User: The target is a sulfhydryl oxidase from an ascomycete fungus, and the binder is a nanobody. Where do they meet?

Target: MITKETVDISAEDKKDTPVSGNMSKNSCRVCVSFKKWMQNQNNSLFDKEKTSNLDNIDLTNCPPDSELLGRSTWTFLHTMAANYPELATAKEQVEMQEFLRVFAKHYPCFYCARDFREWMSRKENQVKANGREDLSLWICQAHNEVNRKLGKPIFDCFKWKERWREGWKDGSCE

Starting nanobody: QVQLVESGGGLVQPGRSLRLSCAASGYTLSGAYVAWYRQAPGKQRELVASINGYDYGQYADSVKGRFTISRDNGKNTVYLQMNSLKPEDTAVYYCNVFTPNYWGQGTQVTVSS

Predicted complex (target, then binder):
């Protein structure tokens, strides 16, 4: 059942998941922002100066957090859809549907992956892989569901082609 | 059997308003992504407005500020309110449920002085 509330990805929530093994908050760096992950690692007030500088840390050569992984993932998915065939063959449609199903299984944030699979399982949200426009609109709807849950601005799906395939008409991408 | 039936089209003068309706039978529109497309003679069909399952509407630039999409779950119907109509809005307007891919028969809108 898909809930209307934002899923809490704290360490306490991981204990209630069906995932077996030693999945702990300390092993899921990609489940939270780096700032929040570092706050969860600090049990002492002695290291106050390091925590106050979290916004200034250069993380370009470090394991990704949920924000970097999310941005990179959506960039890939939107770009993939924008380069999909204008009209897809039956074989191409089956392959794309399977790719997205398996992708949703293996996304490394457990709660994110579970929520995405649940959203995709609803009849009104099944993958639409007939062609480039339909797939691009579908990816945009999926992205906006995540944005809604996170309280982020909704992307204008009418602009998918300008944003991900052709560039803005004002020439700013040239 | 799923049917989408558009109504409310007609011949109007520039600057006037029309309200299109898309009534569904055999399918519940609540929670669905529903869109209005239009096709002018000799042109490809274009997306005009959409409403998602949370009632957020989005619009093509050519109609922003003039058209409003809305949903009435009690009547299982989606509406397109079209204000300040222009001759360039002349087209057959189609209602679409995005997934599964259901289409109506279309309703003609003609804007002529």
């Amino acid at each position: 059942m898909i809930t209307k509330e934002t899923v809490d990805i704290s360490a306490e929530d991981k204990k209630d998941t069906p995932v077996s093994g030693n999945m702990s908050k300390n092993s899921c760096r990609v489940c939270v922002s780096f700032k929040k992950w570092m706050q969860n690692q600090n049990n002492s007030l002695f290291d106050k100066e390091k925590t106050s500088n979290l916004d200034n840390i250069d993380l370009t050569n470090c394991p990704p957090d949920s924000e970097l992984l999310g941005r990179s993932t959506w960039t890939f998915l939107h770009t993939m859809a924008a380069n999909y065939p204008e009209l897809a063959t039956a074989k191409e449609q089956v392959e794309m549907q399977e790719f997205l199903r398996v992708f949703a299984k293996h996304y490394p944030c457990f709660y994110c992956a579970r929520d995405f699979r649940e959203w995709m399982s609803r009849k009104e949200n099944q993958v639409k892989a007939n062609g480039r426009e339909d797939l691009s609109l579908w990816i945009c709807q999926a992205h906006n569901e995540v944005n809604r849950k996170l309280g982020k601005p909704i992307f204008d799906c009418f602009k998918w082609k300008e944003r991900w395939r052709e560039g803005w008409k004002d020439g700013s991408c040239e | 059997q799923v049917q989408l039936v558009e109504s409310g089209g007609g011949l109007v003068q520039p600057g006037r308003s029309l309200r299109l309706s898309c009534a569904a039978s055999g399918y519940t529109l609540s929670g669905a992504y529903v869109a209005w497309y239009r096709q002018a003679p000799g042109k490809q069909r274009e997306l005009v407005a959409s409403i998602n399952g949370y009632d957020y509407g989005q619009y093509a630039d050519s109609v922003k500020g003039r058209f409003t999409i809305s949903r009435d779950n009690g009547k299982n119907t989606v509406y397109l309110q079209m204000n300040s109509l222009k001759p360039e809005d002349t087209a057959v307007y189609y209602c679409n449920v995005f997934t599964p891919n259901y289409w109506g028969q279309g309703t003609q809108v003609t804007v002529s002085s």

Reply: The site spans a helical surface on the target, including Leu137, Trp138, Gln141 and Arg148, and loops running from Lys123 to Asn130 and Ile154 to Lys159. Numbering is sequential along each chain, not by an antibody scheme. All structures and binding effects here are predictions, not experimental measurements.

User: What happens with the binder's Pro100 to Leu, in CDR3?

Reply: Pro100 only grazes the target's Lys123. Computed binding goes down, and the variant has no reliable placement on the target. Proline may matter for holding the loop's shape.

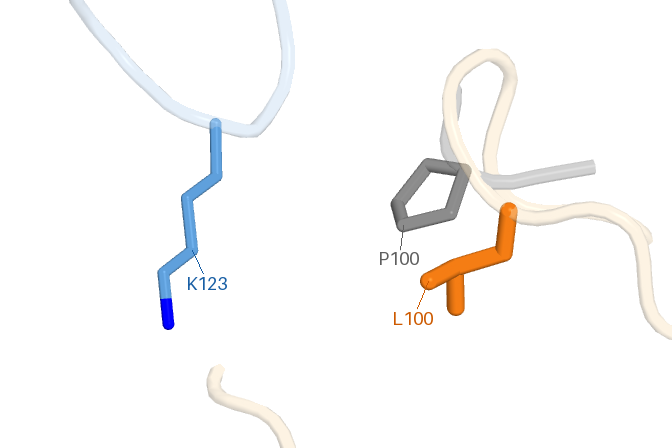
Pro100 to Leu beside the target's Lys123, with the old side chain gray, the new one orange and target residues blue. The close-ups each come from a single predicted structure, whose polar contacts are dashed; a bond that most other predictions lack is treated as absent in the text.

User: And its neighbor, Asn101 to Leu?

Reply: Asn101 lies against the target's Lys128 and hydrogen-bonds to it. This replacement sends computed binding down, leaving the pose uncertain. Leucine cannot accept a hydrogen bond through its side chain, which probably makes it a poorer partner for lysine.

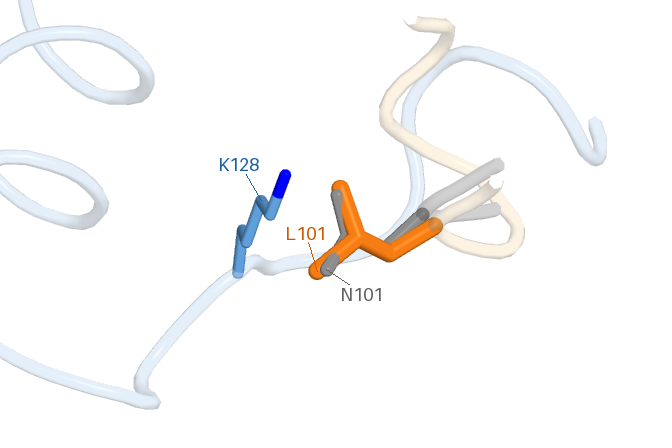
Asn101 to Leu near the target's Lys128, overlaid on the earlier design's pose.

User: What about Thr99 to Pro in the same loop?

Reply: Thr99 rests against the target's Glu124 and Gln126. Computed binding goes down, with no dependable pose. A second proline beside Pro100 may constrain CDR3 unfavorably. The starting design remains the parent sequence, the best so far, on which each step builds and against which it is judged.

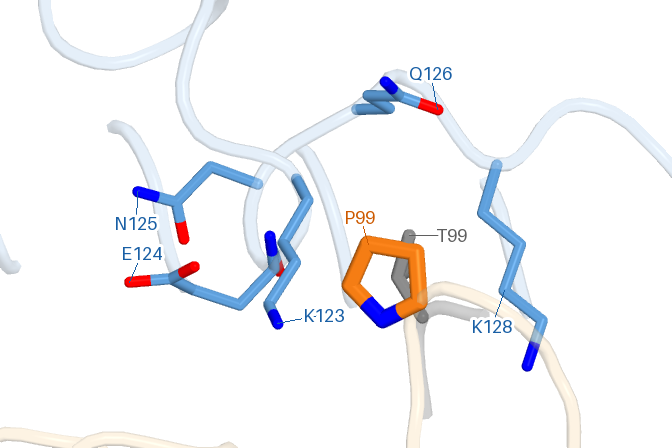
Thr99 to Pro by the target's Glu124 and Gln126, overlaid on the earlier design's pose.

User: How do Ser50 to Leu, Thr99 to Ser and Asn101 to Asp fare together?

Reply: Ser50, in CDR2, touches the target's Phe158, while Thr99 meets Glu124 and Gln126, and Asn101 bonds to Lys128. Computed binding goes up, and all three enter the parent sequence. Leu50 brushes Gln141 and Phe158, Ser99 hydrogen-bonds to the Gln126 backbone, and Asp101 forms a salt bridge with Lys128. The binder's Tyr54 loses a hydrogen bond to Glu145. The charge pairing is a plausible contributor, but this step cannot separate the replacements.

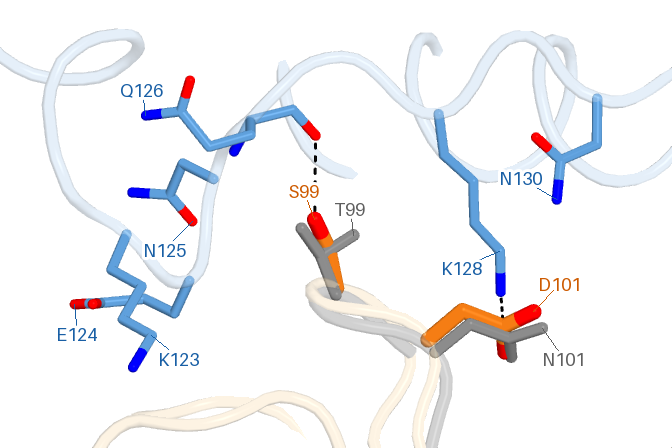
Thr99 to Ser and Asn101 to Asp, with target residues including Gln126 and Lys128.

User: Take Tyr33 to Ala, Tyr54 to Thr and Phe98 to Asp.

Reply: Tyr33, in CDR1, leans on the target's Gln141, and Tyr54, in CDR2, contacts and hydrogen-bonds to Arg148. Phe98, in CDR3, nestles among Lys128, Asp134, Leu137, Trp138 and Gln141, its backbone bonding to Lys128. Computed binding goes far down, and no trustworthy pose emerges. Three aromatic rings vanish and a negative charge likely lands near Asp134, so the blame cannot be assigned to one replacement.

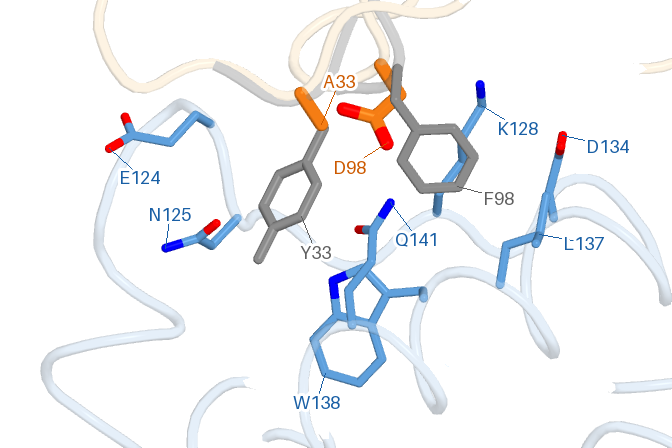
Phe98 to Asp and Tyr33 to Ala near the target's Leu137, Trp138 and Gln141, overlaid on the earlier design's pose.

User: What does Tyr54 to Leu do alone?

Reply: Tyr54 lies along the target's Arg148 and hydrogen-bonds to it. With leucine, computed binding goes down. Leu54 still touches the arginine but loses the bond, suggesting that greasy contact alone is not enough here.

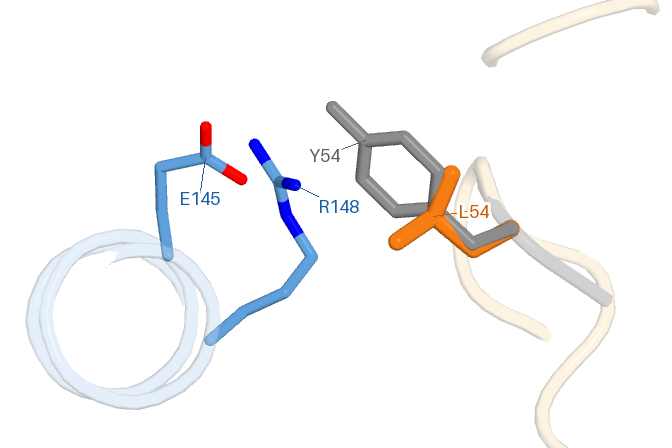
Tyr54 to Leu beside the target's Glu145 and Arg148.

User: And Tyr33 to Asn?

Reply: Tyr33 sits against the target's Gln141. Computed binding goes down sharply, and the placement becomes unreliable. Asparagine is short and polar, so it may fail to fill the space the tyrosine occupies.

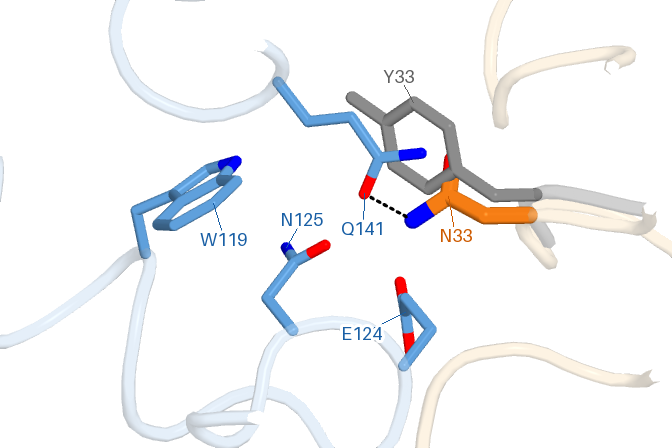
Tyr33 to Asn near the target's Trp119, Glu124, Asn125 and Gln141.

User: Suppose Tyr33 to Phe, Tyr54 to Met and Asp101 to Gln come together.

Reply: Tyr33 touches the target's Gln141, Tyr54 bonds to Arg148, and Asp101 pairs with Lys128. The result is a large step down in computed binding, without a credible pose. Two hydroxyls and a negative charge disappear at once, and any of these losses could contribute.

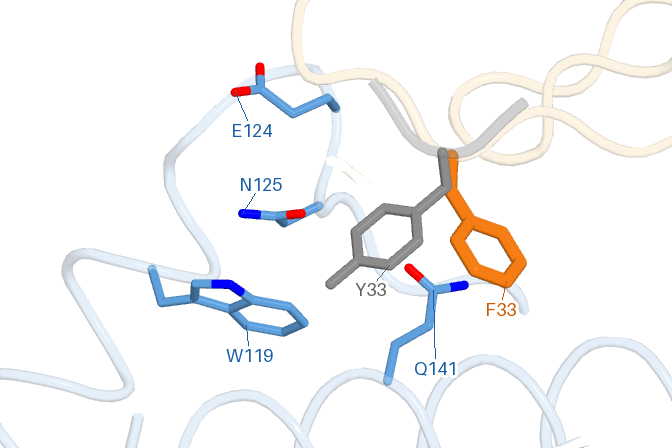
Tyr33 to Phe near the target's Trp119, Glu124, Asn125 and Gln141.

User: How about Tyr54 to Asp?

Reply: The tyrosine offers the target's Arg148 both surface contact and a hydrogen bond. Computed binding goes down, although Asp54 touches Arg148 and forms a salt bridge with it. Since leucine also falls short, the position seems to favor tyrosine's combination of a broad ring and a polar tip.

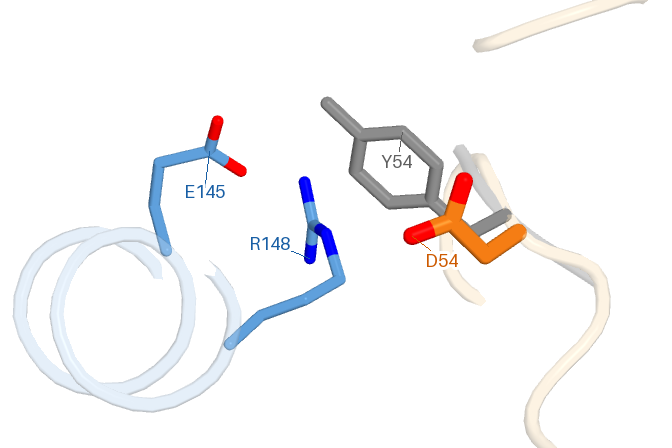
Tyr54 to Asp beside the target's Glu145 and Arg148.

User: What follows from Tyr59 to Leu, also in CDR2?

Reply: Tyr59 makes only glancing contact with the target's Phe158. Computed binding goes up, so Leu59 joins the parent sequence. Its contact with Phe158 is just as faint, and the contacts do not explain the gain.

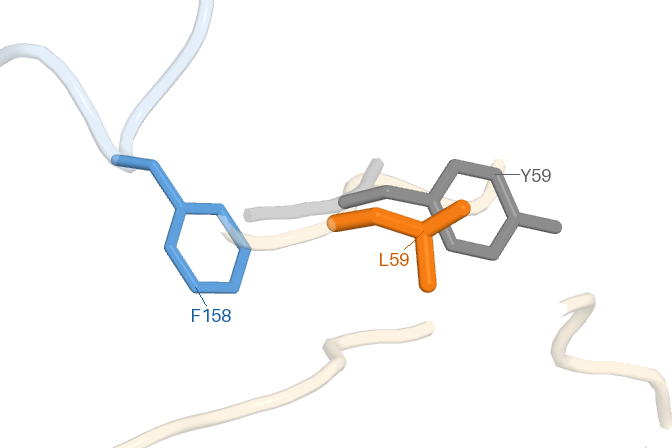
Tyr59 to Leu near the target's Phe158.

User: And Tyr33 to Met?

Reply: Tyr33 still rests on the target's Gln141. Up goes computed binding, and Met33 is carried forward. It keeps the Gln141 contact, while the binder's Leu50 settles against Phe158 and its Phe98 loses touch with Gln141. A long, flexible, nonpolar side chain may fill this space where asparagine cannot, while letting its neighbors adjust.

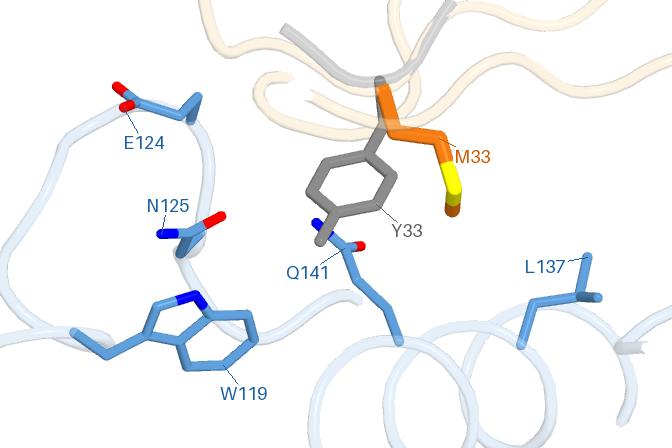
Tyr33 to Met with target residues including Leu137 and Gln141.

User: What does Phe98 to Pro do?

Reply: Phe98 now contacts the target's Lys128, Asp134, Leu137 and Trp138, with a backbone hydrogen bond to Lys128. Computed binding goes far down, and the pose is unresolved. Proline removes the aromatic ring and restricts the backbone, and either could disrupt the fit.

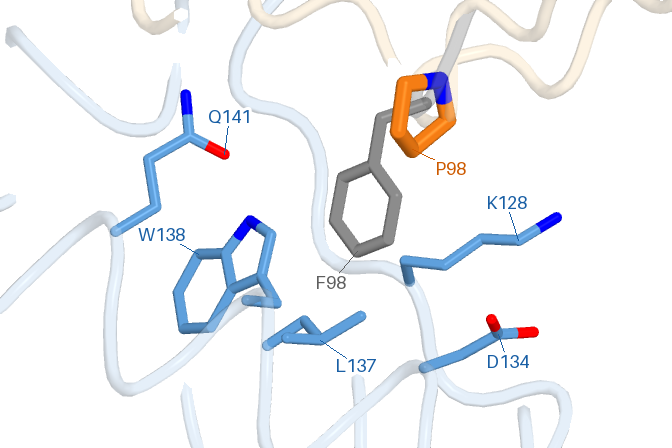
Phe98 to Pro among target residues including Lys128, Leu137 and Trp138.

User: And Phe98 to Gly?

Reply: This removes the ring lying against the target's Leu137 and Trp138. Computed binding goes down steeply, again with no firm placement. Glycine probably leaves a gap and loosens the loop.

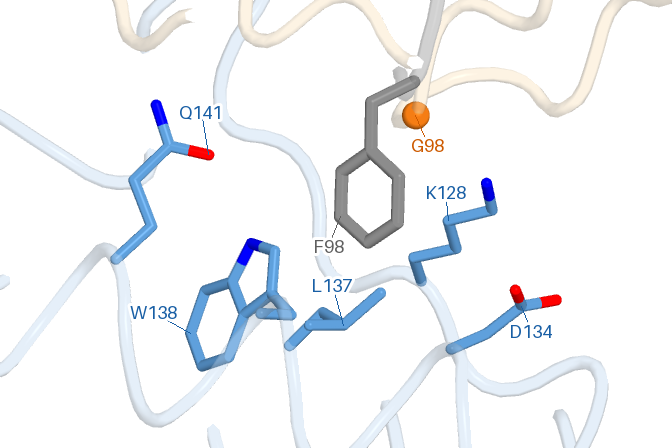
Phe98 to Gly among target residues including Lys128, Leu137 and Trp138.

User: What about Phe98 to Leu?

Reply: The same ring, nestled by the target's Lys128, Asp134, Leu137 and Trp138, gives way to a branched nonpolar group. Here too computed binding goes far down and the pose is uncertain. Hydrophobicity alone appears insufficient, and phenylalanine's size and flat face likely matter.

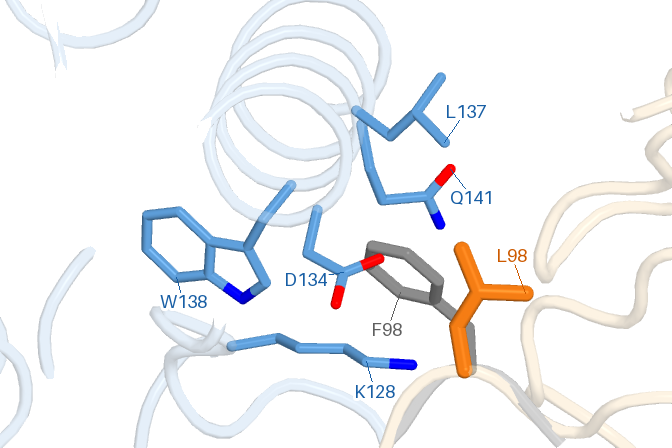
Phe98 to Leu among target residues including Lys128, Leu137 and Trp138.

User: How do Gly31 to Tyr, Ser99 to Ala and Pro100 to Gly work together?

Reply: Gly31, in CDR1, skims the target's Glu124, Ser99 bonds to the Gln126 backbone, and Pro100 now rests on Lys123. Computed binding goes down. Tyr31 likewise only skims Glu124, Ala99 touches Glu124 but lacks the hydrogen bond, and Gly100 just reaches Gln126. The lost bond or a floppier loop could be responsible, though neither is isolated.

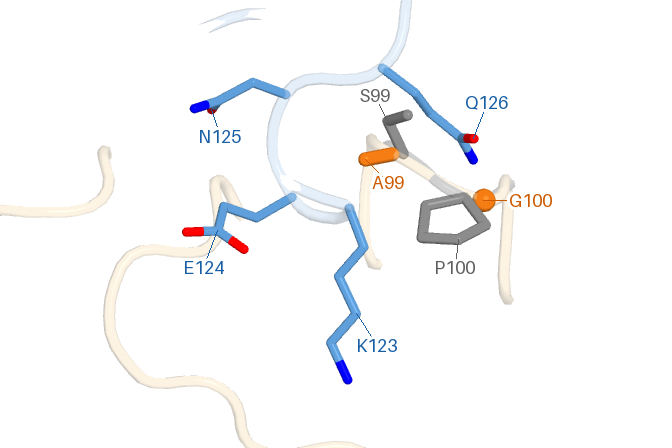
Ser99 to Ala and Pro100 to Gly beside the target's loop from Lys123 to Gln126.

User: What happens with Asn52 to Asp, in CDR2?

Reply: Asn52 has no consistent contact with the target. This step takes computed binding up, and Asp52 enters the parent sequence. It forms a salt bridge with Arg148, while the binder's Tyr54 shifts its hydrogen bond from Arg148 to Glu145 and lies against both. Unlike aspartate at 54, it adds the charge pair while keeping the tyrosine, which probably explains the difference.

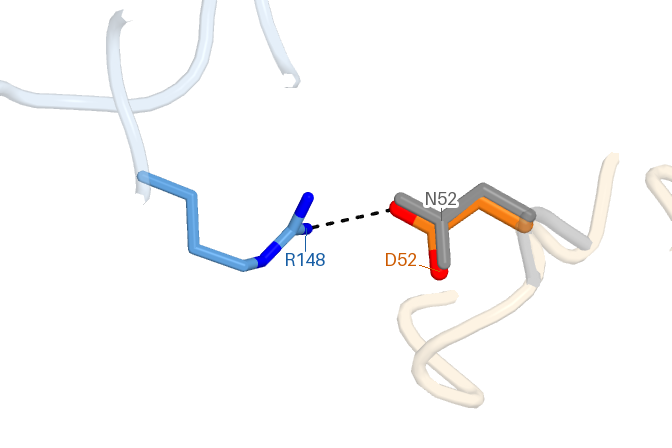
Asn52 to Asp beside the target's Arg148.

User: Consider Tyr27 to His, Leu50 to Gln and Ser99 to Gly.

Reply: Tyr27, in CDR1, lies against the target's Lys123, Leu50 against Phe158, and Ser99 bonds to the Gln126 backbone. Computed binding goes down by a wide margin. His27 and Gln50 keep those partners, but Gly99 loses the bond and only brushes the target loop, and the binder's Asp101 loses a hydrogen bond to Asn130. A looser CDR3 or a polar group against Phe158 might contribute, but the effects are entangled.

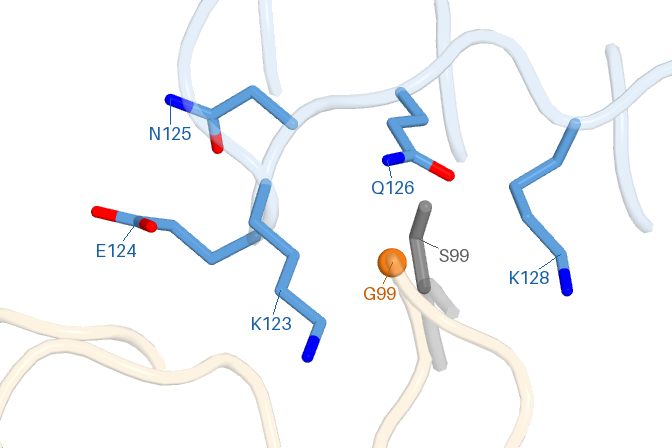
Ser99 to Gly with target residues including Gln126 and Lys128.

User: And Ser99 to Thr?

Reply: Ser99 hydrogen-bonds to the backbone of the target's Gln126. Computed binding stays about level, so the parent sequence keeps serine. Thr99 preserves the bond and adds contact with Glu124 and Gln126. Either small hydroxyl side chain seems to serve, hinting that the earlier three-replacement gain owes more to position 50 or 101.

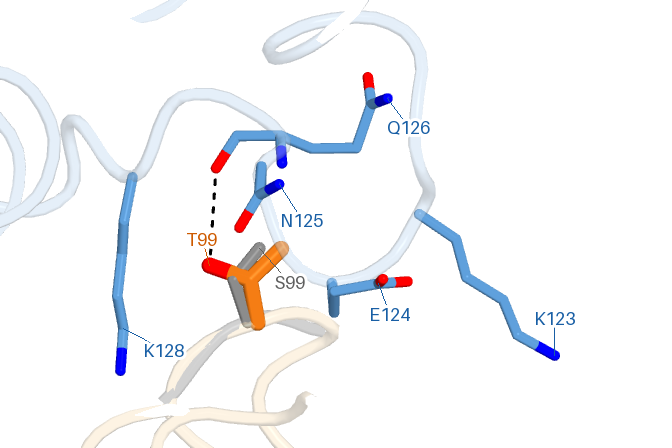
Ser99 to Thr with target residues including Glu124 and Gln126.

User: Which design comes out best overall?

Reply: It carries Tyr33 to Met, Ser50 to Leu, Asn52 to Asp, Tyr59 to Leu, Thr99 to Ser and Asn101 to Asp. Its computed binding is far above the start, and its interface is confidently predicted.

Final nanobody: QVQLVESGGGLVQPGRSLRLSCAASGYTLSGAMVAWYRQAPGKQRELVALIDGYDYGQLADSVKGRFTISRDNGKNTVYLQMNSLKPEDTAVYYCNVFSPDYWGQGTQVTVSS

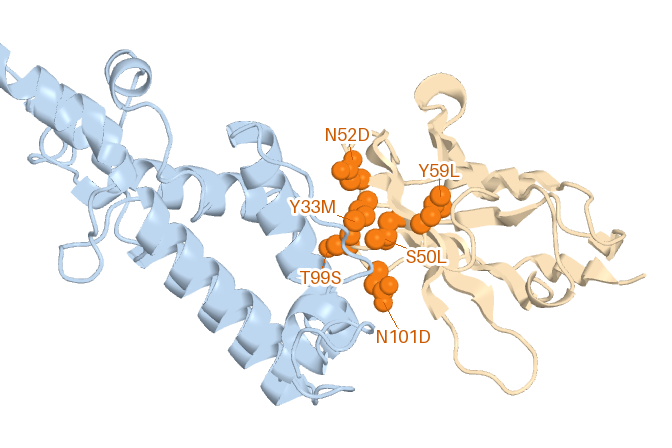
The whole final complex, with the target pale blue, the binder pale orange and side chains that differ from the start as orange spheres.

User: So what does this target want from a binder?

Reply: The predictions favor phenylalanine at binder position 98, against the target's Leu137 and Trp138, and flexible, nonpolar methionine at 33, against Gln141. They favor aspartate at 52 for the target's Arg148, with Tyr54 spanning that arginine and Glu145. CDR3 does best with serine or threonine at 99 bonding to the Gln126 backbone, proline at 100, and probably aspartate at 101 for Lys128.

Around the target's Phe158, the best design has Leu47, Leu50 and Ala60, with Leu59 favored for unclear reasons. The binder's Gln58 bonds to the backbone of Phe155 and Cys157, and its Asp61 and Lys64 pair with Lys159 and Asp156, though those three binder positions go untested.

The predictions argue against giving up the ring at 98, placing short, polar asparagine at 33, trading Tyr54 for leucine or aspartate, or putting proline at 99 or leucine at 100 or 101.